Side-chain replacements in a minibinder against diguanylate cyclase

The target was a diguanylate cyclase from Thermotogales.

Target sequence: MDGFHKLLTGEWVDSITRLPNHEFAKRIVDQLKQSEDLFYLLHVKLKFQASSDDLRNFVLSRVSSVIKHSVRIPKDFVCKMEGNDFCIVLHGIDDKEAKKIASRIKDSLHYLLLTYGSEKIQIDCDIEISTVGGAKDGDRNTL

Starting binder sequence: SIEDEIENSIFKTLIYGGAVEVDVDRQEAKLSVVDYDTGITTEVTVKLIDGEVYGYDEDGNKLSLEEWKELLKKMLRIVEKNMRKDREAKNN

The two are predicted to dock like this:
């Protein structure tokens, strides 16, 4: 039950976005590596300028909402990585669909107009697509 | 152990399309899956009370460890069925 203590006490929760954090995401990915199912990972690296921590936190909160609305919740899993990064776990799709989702996220963030006080903020991102899982059971014991 | 089986089942549910909503201030989490065929949601609430972790059903009844395990097995079956349905729709 150690994992539940960490989740419920907020050790595995990003305080700004309230998404699962990178430590929880690592545990998920480690389990996916052993799956016969193939999963796509989108690593979203934000690009924006922030003059203060308050502005950065505002941006991260708004971006997390945009990402959640750009994917199939709860089917797709969204987490907050370190820095200004996000990770999305996608299943039940192919490479073409993964690229389409990545393009949708990139466009949604690129055209997002945020205002904080008198400051207008433009956001862009780089999205890396990778896979995890698809492991084969290579050994079969016949009695 | 039963406790380890419960934890592993919840992580598997989350991996395969379940939802988690965490309220750190209340030390609660809600885990849920939606059956794509029926639209019915199945959920469990996990609470940390006096350093111990407890599971609760949709009606707020405290679950025994065996009841919690059975509920999570149901949730995993729903997730597996949803995944098969998605694969079929994709192949059309």
């Amino acid at each position: 039950m150690d994992g539940f203590h960490k989740l419920l006490t907020g050790e595995w929760v990003d305080s700004i976005t309230r998404l699962p954090n990178h430590e929880f995401a690592k545990r998920i990915v480690d389990q996916l590596k052993q799956s016969e199912d193939l999963f796509y990972l989108l690593h979203v690296k934000l690009k924006f300028q922030a003059s203060s921590d308050d502005l950065r936190n505002f941006v991260l909160s708004r971006v997390s909402s945009v990402i959640k609305h750009s994917v199939r919740i709860p089917k797709d899993f969204v987490c907050k990585m370190e820095g200004n990064d996000f990770c999305i776990v996608l299943h039940g799709i192919d490479d073409k669909e993964a690229k389409k989702i990545a393009s949708r996220i990139k466009d949604s963030l690129h055209y997002l107009l945020l205002t904080y006080g008198s400051e207008k903020i433009q956001i862009d991102c780089d999205i890396e697509i990778s896979t995890v899982g698809g492991a084969k059971d290579g050994d079969r014991n016949t009695l | 152990s039963i406790e380890d089986e419960i934890e592993n089942s919840i992580f598997k549910t989350l991996i395969y399309g379940g939802a988690v909503e965490v309220d750190v201030d209340r030390q609660e989490a809600k885990l849920s899956v939606v059956d794509y065929d029926t639209g019915i949601t199945t959920e469990v609430t996990v609470k940390l009370i006096d350093g111990e972790v407890y599971g609760y059903d949709e009606d707020g009844n405290k679950l025994s460890l065996e009841e919690w395990k059975e509920l999570l097995k149901k949730m995993l079956r729903i997730v597996e069925k949803n995944m098969r349905k998605d694969r079929e729709a994709k192949n059309n």

Every structure and outcome described here was predicted by a model, and none was measured.

The first variant combined E28L in strand 2 with G51M in a loop. Binder Glu28 had grazed target Leu8, and the Gly51 backbone had hydrogen-bonded to target His5. For binding the target, the pair was predicted to be inferior to the starting design, which remained the template. No reliable pose emerged, so contacts could not explain the result.

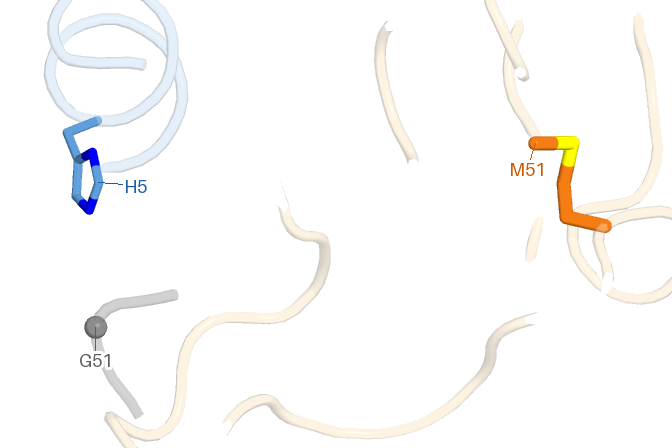
G51M near target His5, with the variant overlaid on the earlier pose, the old side chain gray, the new one orange and the target blue. These views use one predicted model apiece and draw its polar contacts as dashes; the text counts only contacts that most of the models share.

Next came Y16L in helix 1 and E52K in strand 4. Tyr16 had hydrogen-bonded to target Ser35 and rested against Phe39, while Glu52 had no lasting contact. The replacements were expected to leave binding as it was, and neither was kept. Neither new residue engaged the target steadily, suggesting that the tyrosine's contacts were dispensable here.

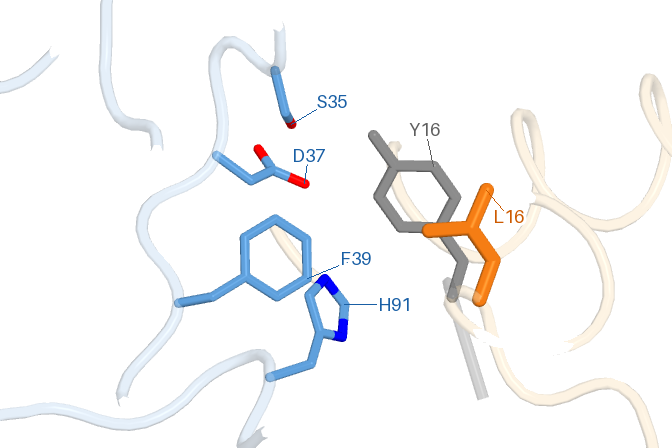
Y16L with target Ser35, Asp37, Phe39 and His91.

L14V in helix 1 was paired with V22I in strand 1. Leu14 had touched target Phe24, and Val22 target Leu7. Relative to the template, the pair strengthened the predicted association, and this variant became the template. Val14 met target Phe77 instead, while Ile22 kept Leu7 and added Val13. Better hydrophobic fit was a plausible cause, though neither replacement was tested alone.

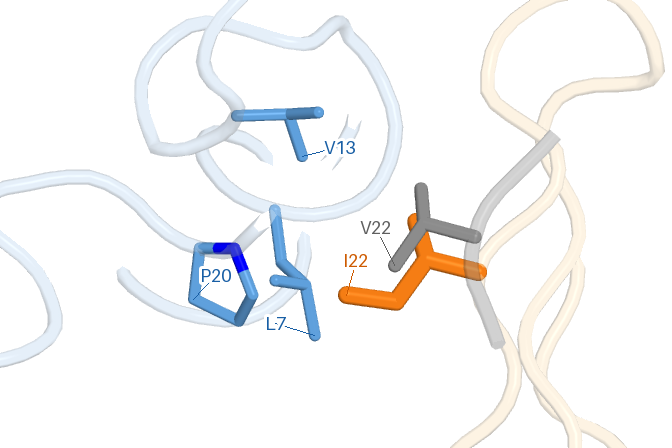
V22I with target Leu7, Val13 and Pro20.

I15T in helix 1 came with V24Y in a loop. Ile15 had lain against target Ile28, Gln31, Leu32 and Phe39, and Val24 against target Gly10 and Val13. In the modelled complex, the variant bound about as favorably as the template and was set aside. Thr15 retained only Leu32, whereas Tyr24 added target Thr9 and Arg18, so a loss and a gain may have cancelled.

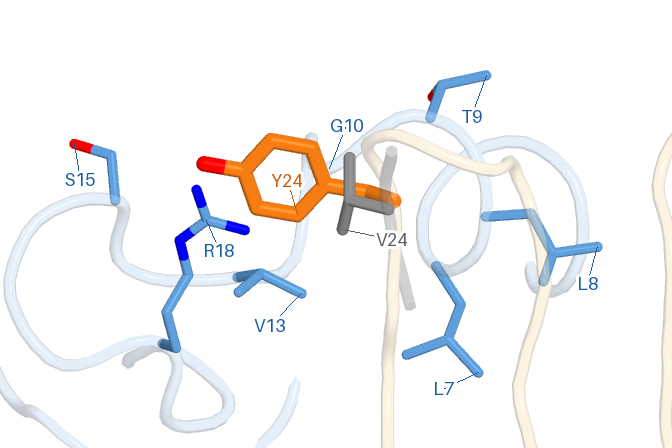
V24Y with target Thr9, Gly10, Val13 and Arg18.

I15M was combined with L48I in strand 3. Ile15 had occupied the patch around target Ile28 and Phe39, and Leu48 had touched target His5 and Leu8. With both made, the binder was predicted to grip more loosely than the template, and they were dropped. Ile48 kept the same partners, but Met15 lost Ile28 and Phe39. Flexible methionine may have filled that patch poorly, although the altered branching at binder position 48 could also have mattered.

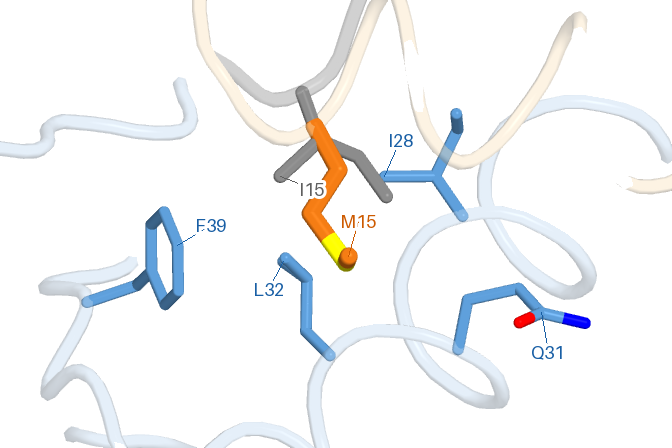
I15M with target Ile28, Gln31, Leu32 and Phe39.

V53I changed a strand 4 residue that had touched target Phe4. In predicted binding, it left the binder on par with the template and was not retained. Ile53 reached target Met1 as well, but the extra contact at the chain's end apparently added little.

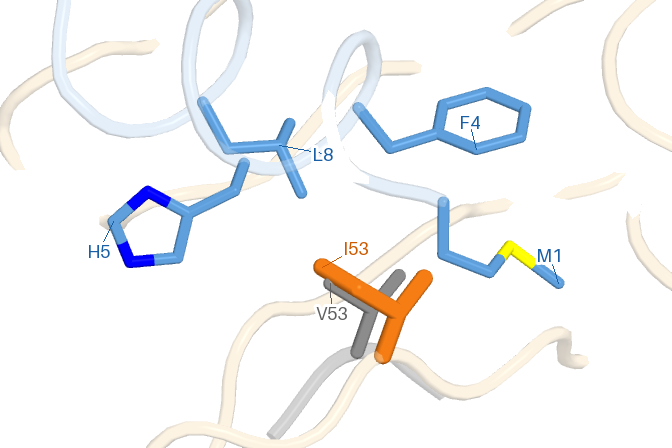
V53I with target Met1, Phe4, His5 and Leu8.

The next variant carried E7Y in helix 1 and I22L. Glu7 had hydrogen-bonded to the backbone of target Gly3 and Phe4, and Ile22 had spanned target Leu7 and Val13. The pair was expected to weaken binding, so the template stood. Tyr7 leaned on target Gly3 and Trp12 without those hydrogen bonds, and Leu22 traded target Val13 for Leu8. Either loss could have been responsible.

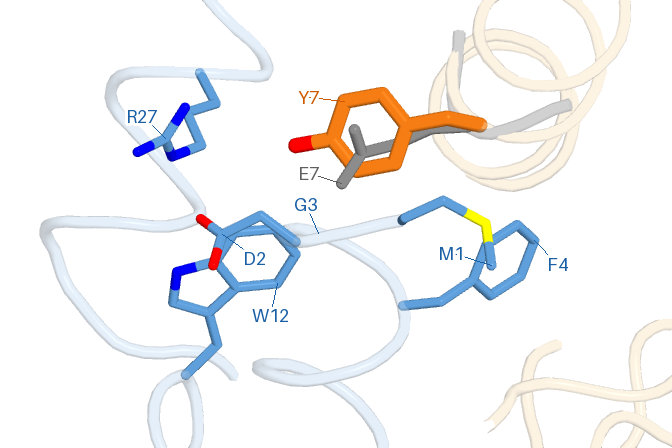
E7Y with target Gly3, Phe4, Trp12 and Arg27.

I10F replaced a helix 1 residue that had rested on target Phe4. Relative to the template, it greatly strengthened the computed association and was carried forward. Phe10 had the same partner, while binder Glu7 gained contact with target Met1 and a hydrogen bond to the Asp2 backbone. Binder Asn8 also gained a backbone hydrogen bond to target Gln31. The larger aromatic ring probably fitted Phe4 better and helped seat the helix.

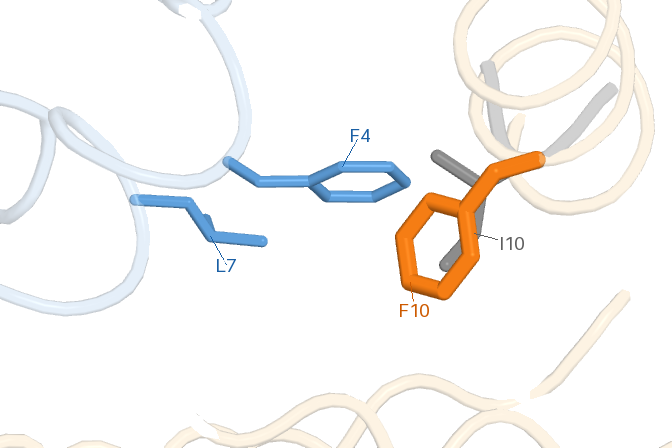
I10F with target Phe4 and Leu7.

D86G and R87H both lay in helix 2, where Asp86 had formed a salt bridge with target Lys75 and Arg87 another with target Asp37. In the modelled complex, this variant bound about as favorably as the template, which was retained. Neither new residue held a steady contact. The bridges seemed to contribute little, as is common when water competes for charged groups.

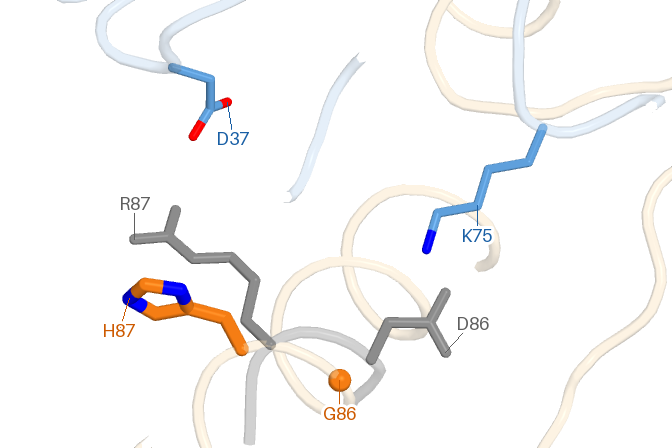
R87H and D86G with target Asp37 and Lys75.

E7K was paired with the loop replacement G18S. Glu7 had hydrogen-bonded along the target backbone from Met1 to Phe4, and Gly18 had only brushed target Pro74. Once these were made, the binder was predicted to hold the target far more loosely, and the variant was discarded. Ser18 still brushed Pro74, but Lys7 lost the hydrogen bonds and sat near target Arg27. Binder Asn8 also lost its bonds to target Arg27 and Gln31. Lysine was the likelier cause, since its side chain cannot accept hydrogen bonds and would repel arginine.

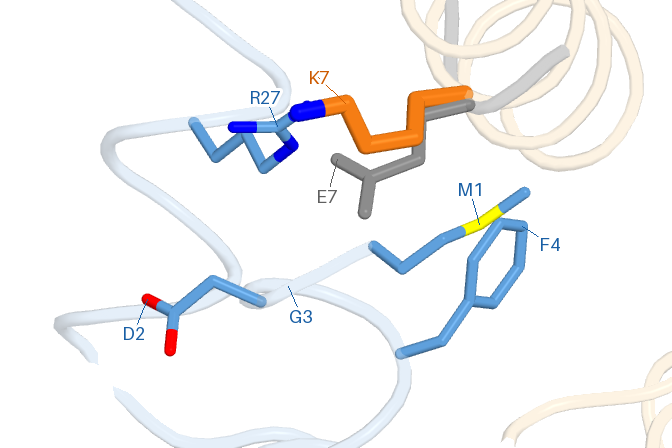
E7K with target Met1 through Phe4 and Arg27.

I22V and L48V followed. Ile22 had contacted target Leu7 and Val13, and Leu48 target Leu8. In terms of binding, the pair was computed to be inferior to the template and was not kept. Val48 touched target His5 and Leu8, but Val22 no longer reached Val13. Binder Val14 and Ala19 also lost target Phe77 and Pro74, respectively, so the shorter side chains may have disturbed packing more widely.

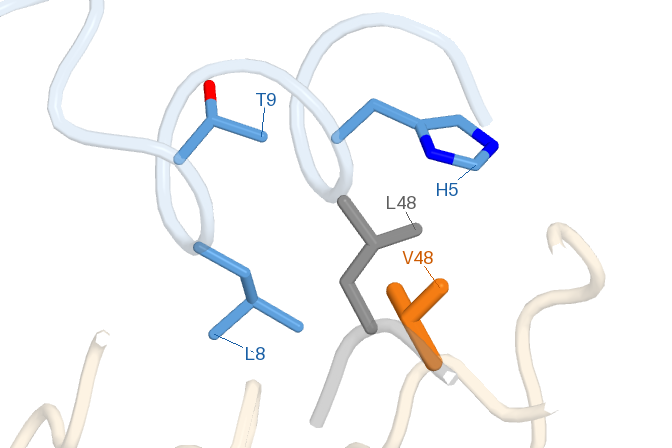
L48V with target His5, Leu8 and Thr9.

Q27M in strand 2 came with M83G in helix 2. Gln27 had skimmed target Leu8 and Thr9, and Met83 had lain against target Asp37 and His91. The replacements were expected to leave binding essentially unchanged, and the template stayed. Met27 only grazed Leu8 and Gly83 had no stable partner, suggesting that both positions were peripheral.

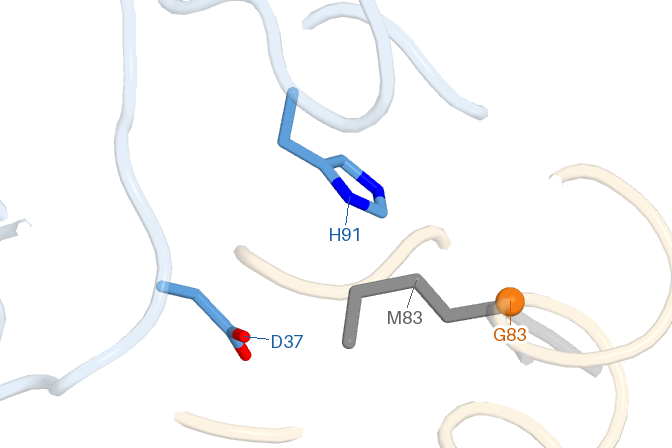
M83G with target Asp37 and His91.

I15V was made alone, where Ile15 had touched target Ile28, Leu32 and Phe39. Relative to the template, it did not appreciably alter the predicted association and was not adopted. Val15 kept all those partners, so a smaller branched hydrophobic residue appeared sufficient.

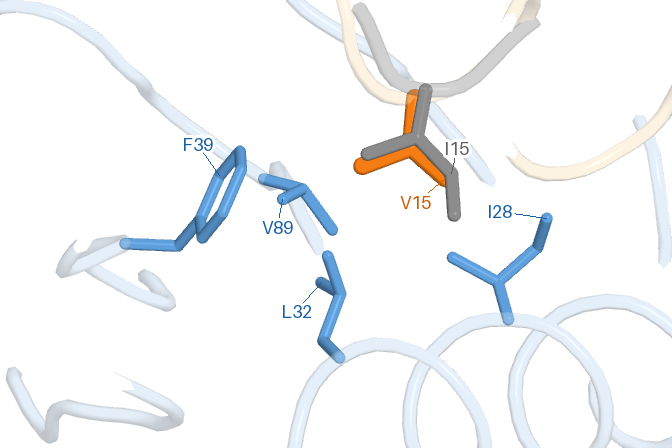
I15V with target Ile28, Leu32, Phe39 and Val89.

L48Y was combined with K90R in helix 2. Leu48 had touched target Leu8, and Lys90 had formed a salt bridge with target Glu97. In the modelled complex, the variant bound about as well as the template and was set aside. Tyr48 hydrogen-bonded to target His5 and added Thr9. Arg90 exchanged the bridge for contact with target Ile93 and a hydrogen bond to the Gly92 backbone, but approached target Arg72. That repulsion may have offset the gains.

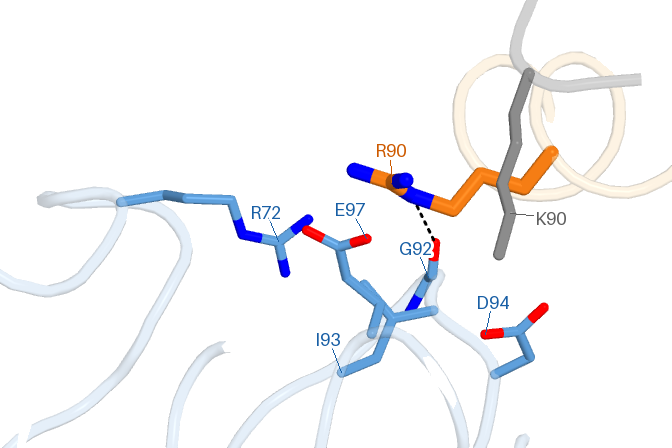
K90R with target Arg72, Gly92, Ile93 and Glu97.

E7D was tried with Y16L. Glu7 had bonded to the backbone of target Met1 through Phe4, and Tyr16 to target Ser35 and Asp37. With both in place, the binder's predicted grip was looser than the template's, and neither was kept. Asp7 retained only the hydrogen bond to Met1. Leu16 lost the tyrosine's bonds but touched target Phe39 and bonded through its backbone to His91. Since Y16L had been tolerated in an earlier pairing, aspartate's shorter reach was the likelier explanation.

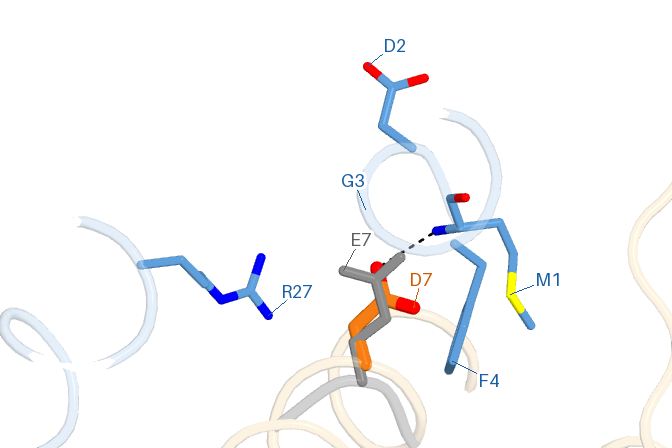
E7D with target Met1 through Phe4 and Arg27.

V20L in strand 1 was paired with K90L. Val20 had made no lasting contact, and Lys90 had bridged to target Glu97. For binding the target, the pair was predicted to make the binder superior to the template, and both were kept. Leu20 reached target Phe24, and Leu90 settled against target Ile93 and Glu97. Added hydrophobic packing probably outweighed the lost bridge, though the two contributions could not be separated.

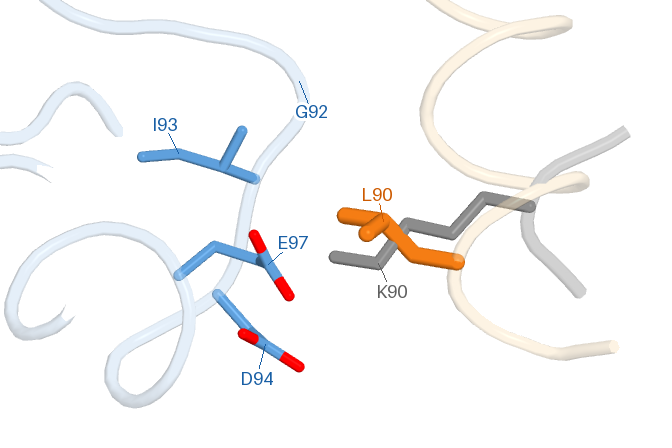
K90L with target Gly92, Ile93, Asp94 and Glu97.

That variant was the best overall. It carried I10F, L14V, V20L, V22I and K90L, had a confidently modelled interface, and was predicted to bind far better than the starting design.

Final binder sequence: SIEDEIENSFFKTVIYGGALEIDVDRQEAKLSVVDYDTGITTEVTVKLIDGEVYGYDEDGNKLSLEEWKELLKKMLRIVEKNMRKDREALNN

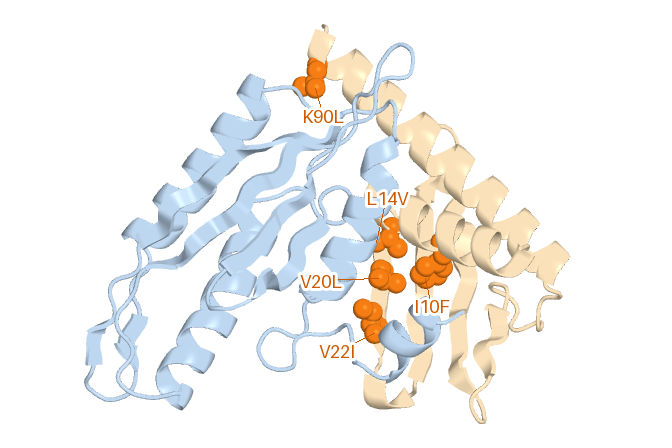
The final complex, with the target pale blue, the binder pale orange and side chains differing from the start as orange spheres.

Taken together, the predictions favored a binder whose helix 1 sat closely against the start of the target chain. The clearest preference was phenylalanine at binder position 10, against target Phe4. Glutamate appeared best at position 7, with the length and charge to bond along the target backbone near Arg27. Variants with tyrosine, aspartate or especially lysine there fared worse, though each carried a second replacement.

Around that anchor, the predictions favored well-fitted hydrophobic side chains. On the binder, these were valine at 14 against target Phe77, isoleucine or valine at 15 against target Ile28 and Leu32, leucine at 20 against target Phe24, isoleucine at 22 across target Leu7 and Val13, and leucine at 90 beside target Ile93. Most of this evidence came from paired replacements, and binder Phe11, though well packed against target Trp12 and Phe24, was never varied. The helix 2 salt bridges seemed expendable. The predictions argued against replacing binder Glu7 and, less certainly, against methionine at 15, valine or leucine at 22, isoleucine or valine at 48, and the combination of E28L with G51M.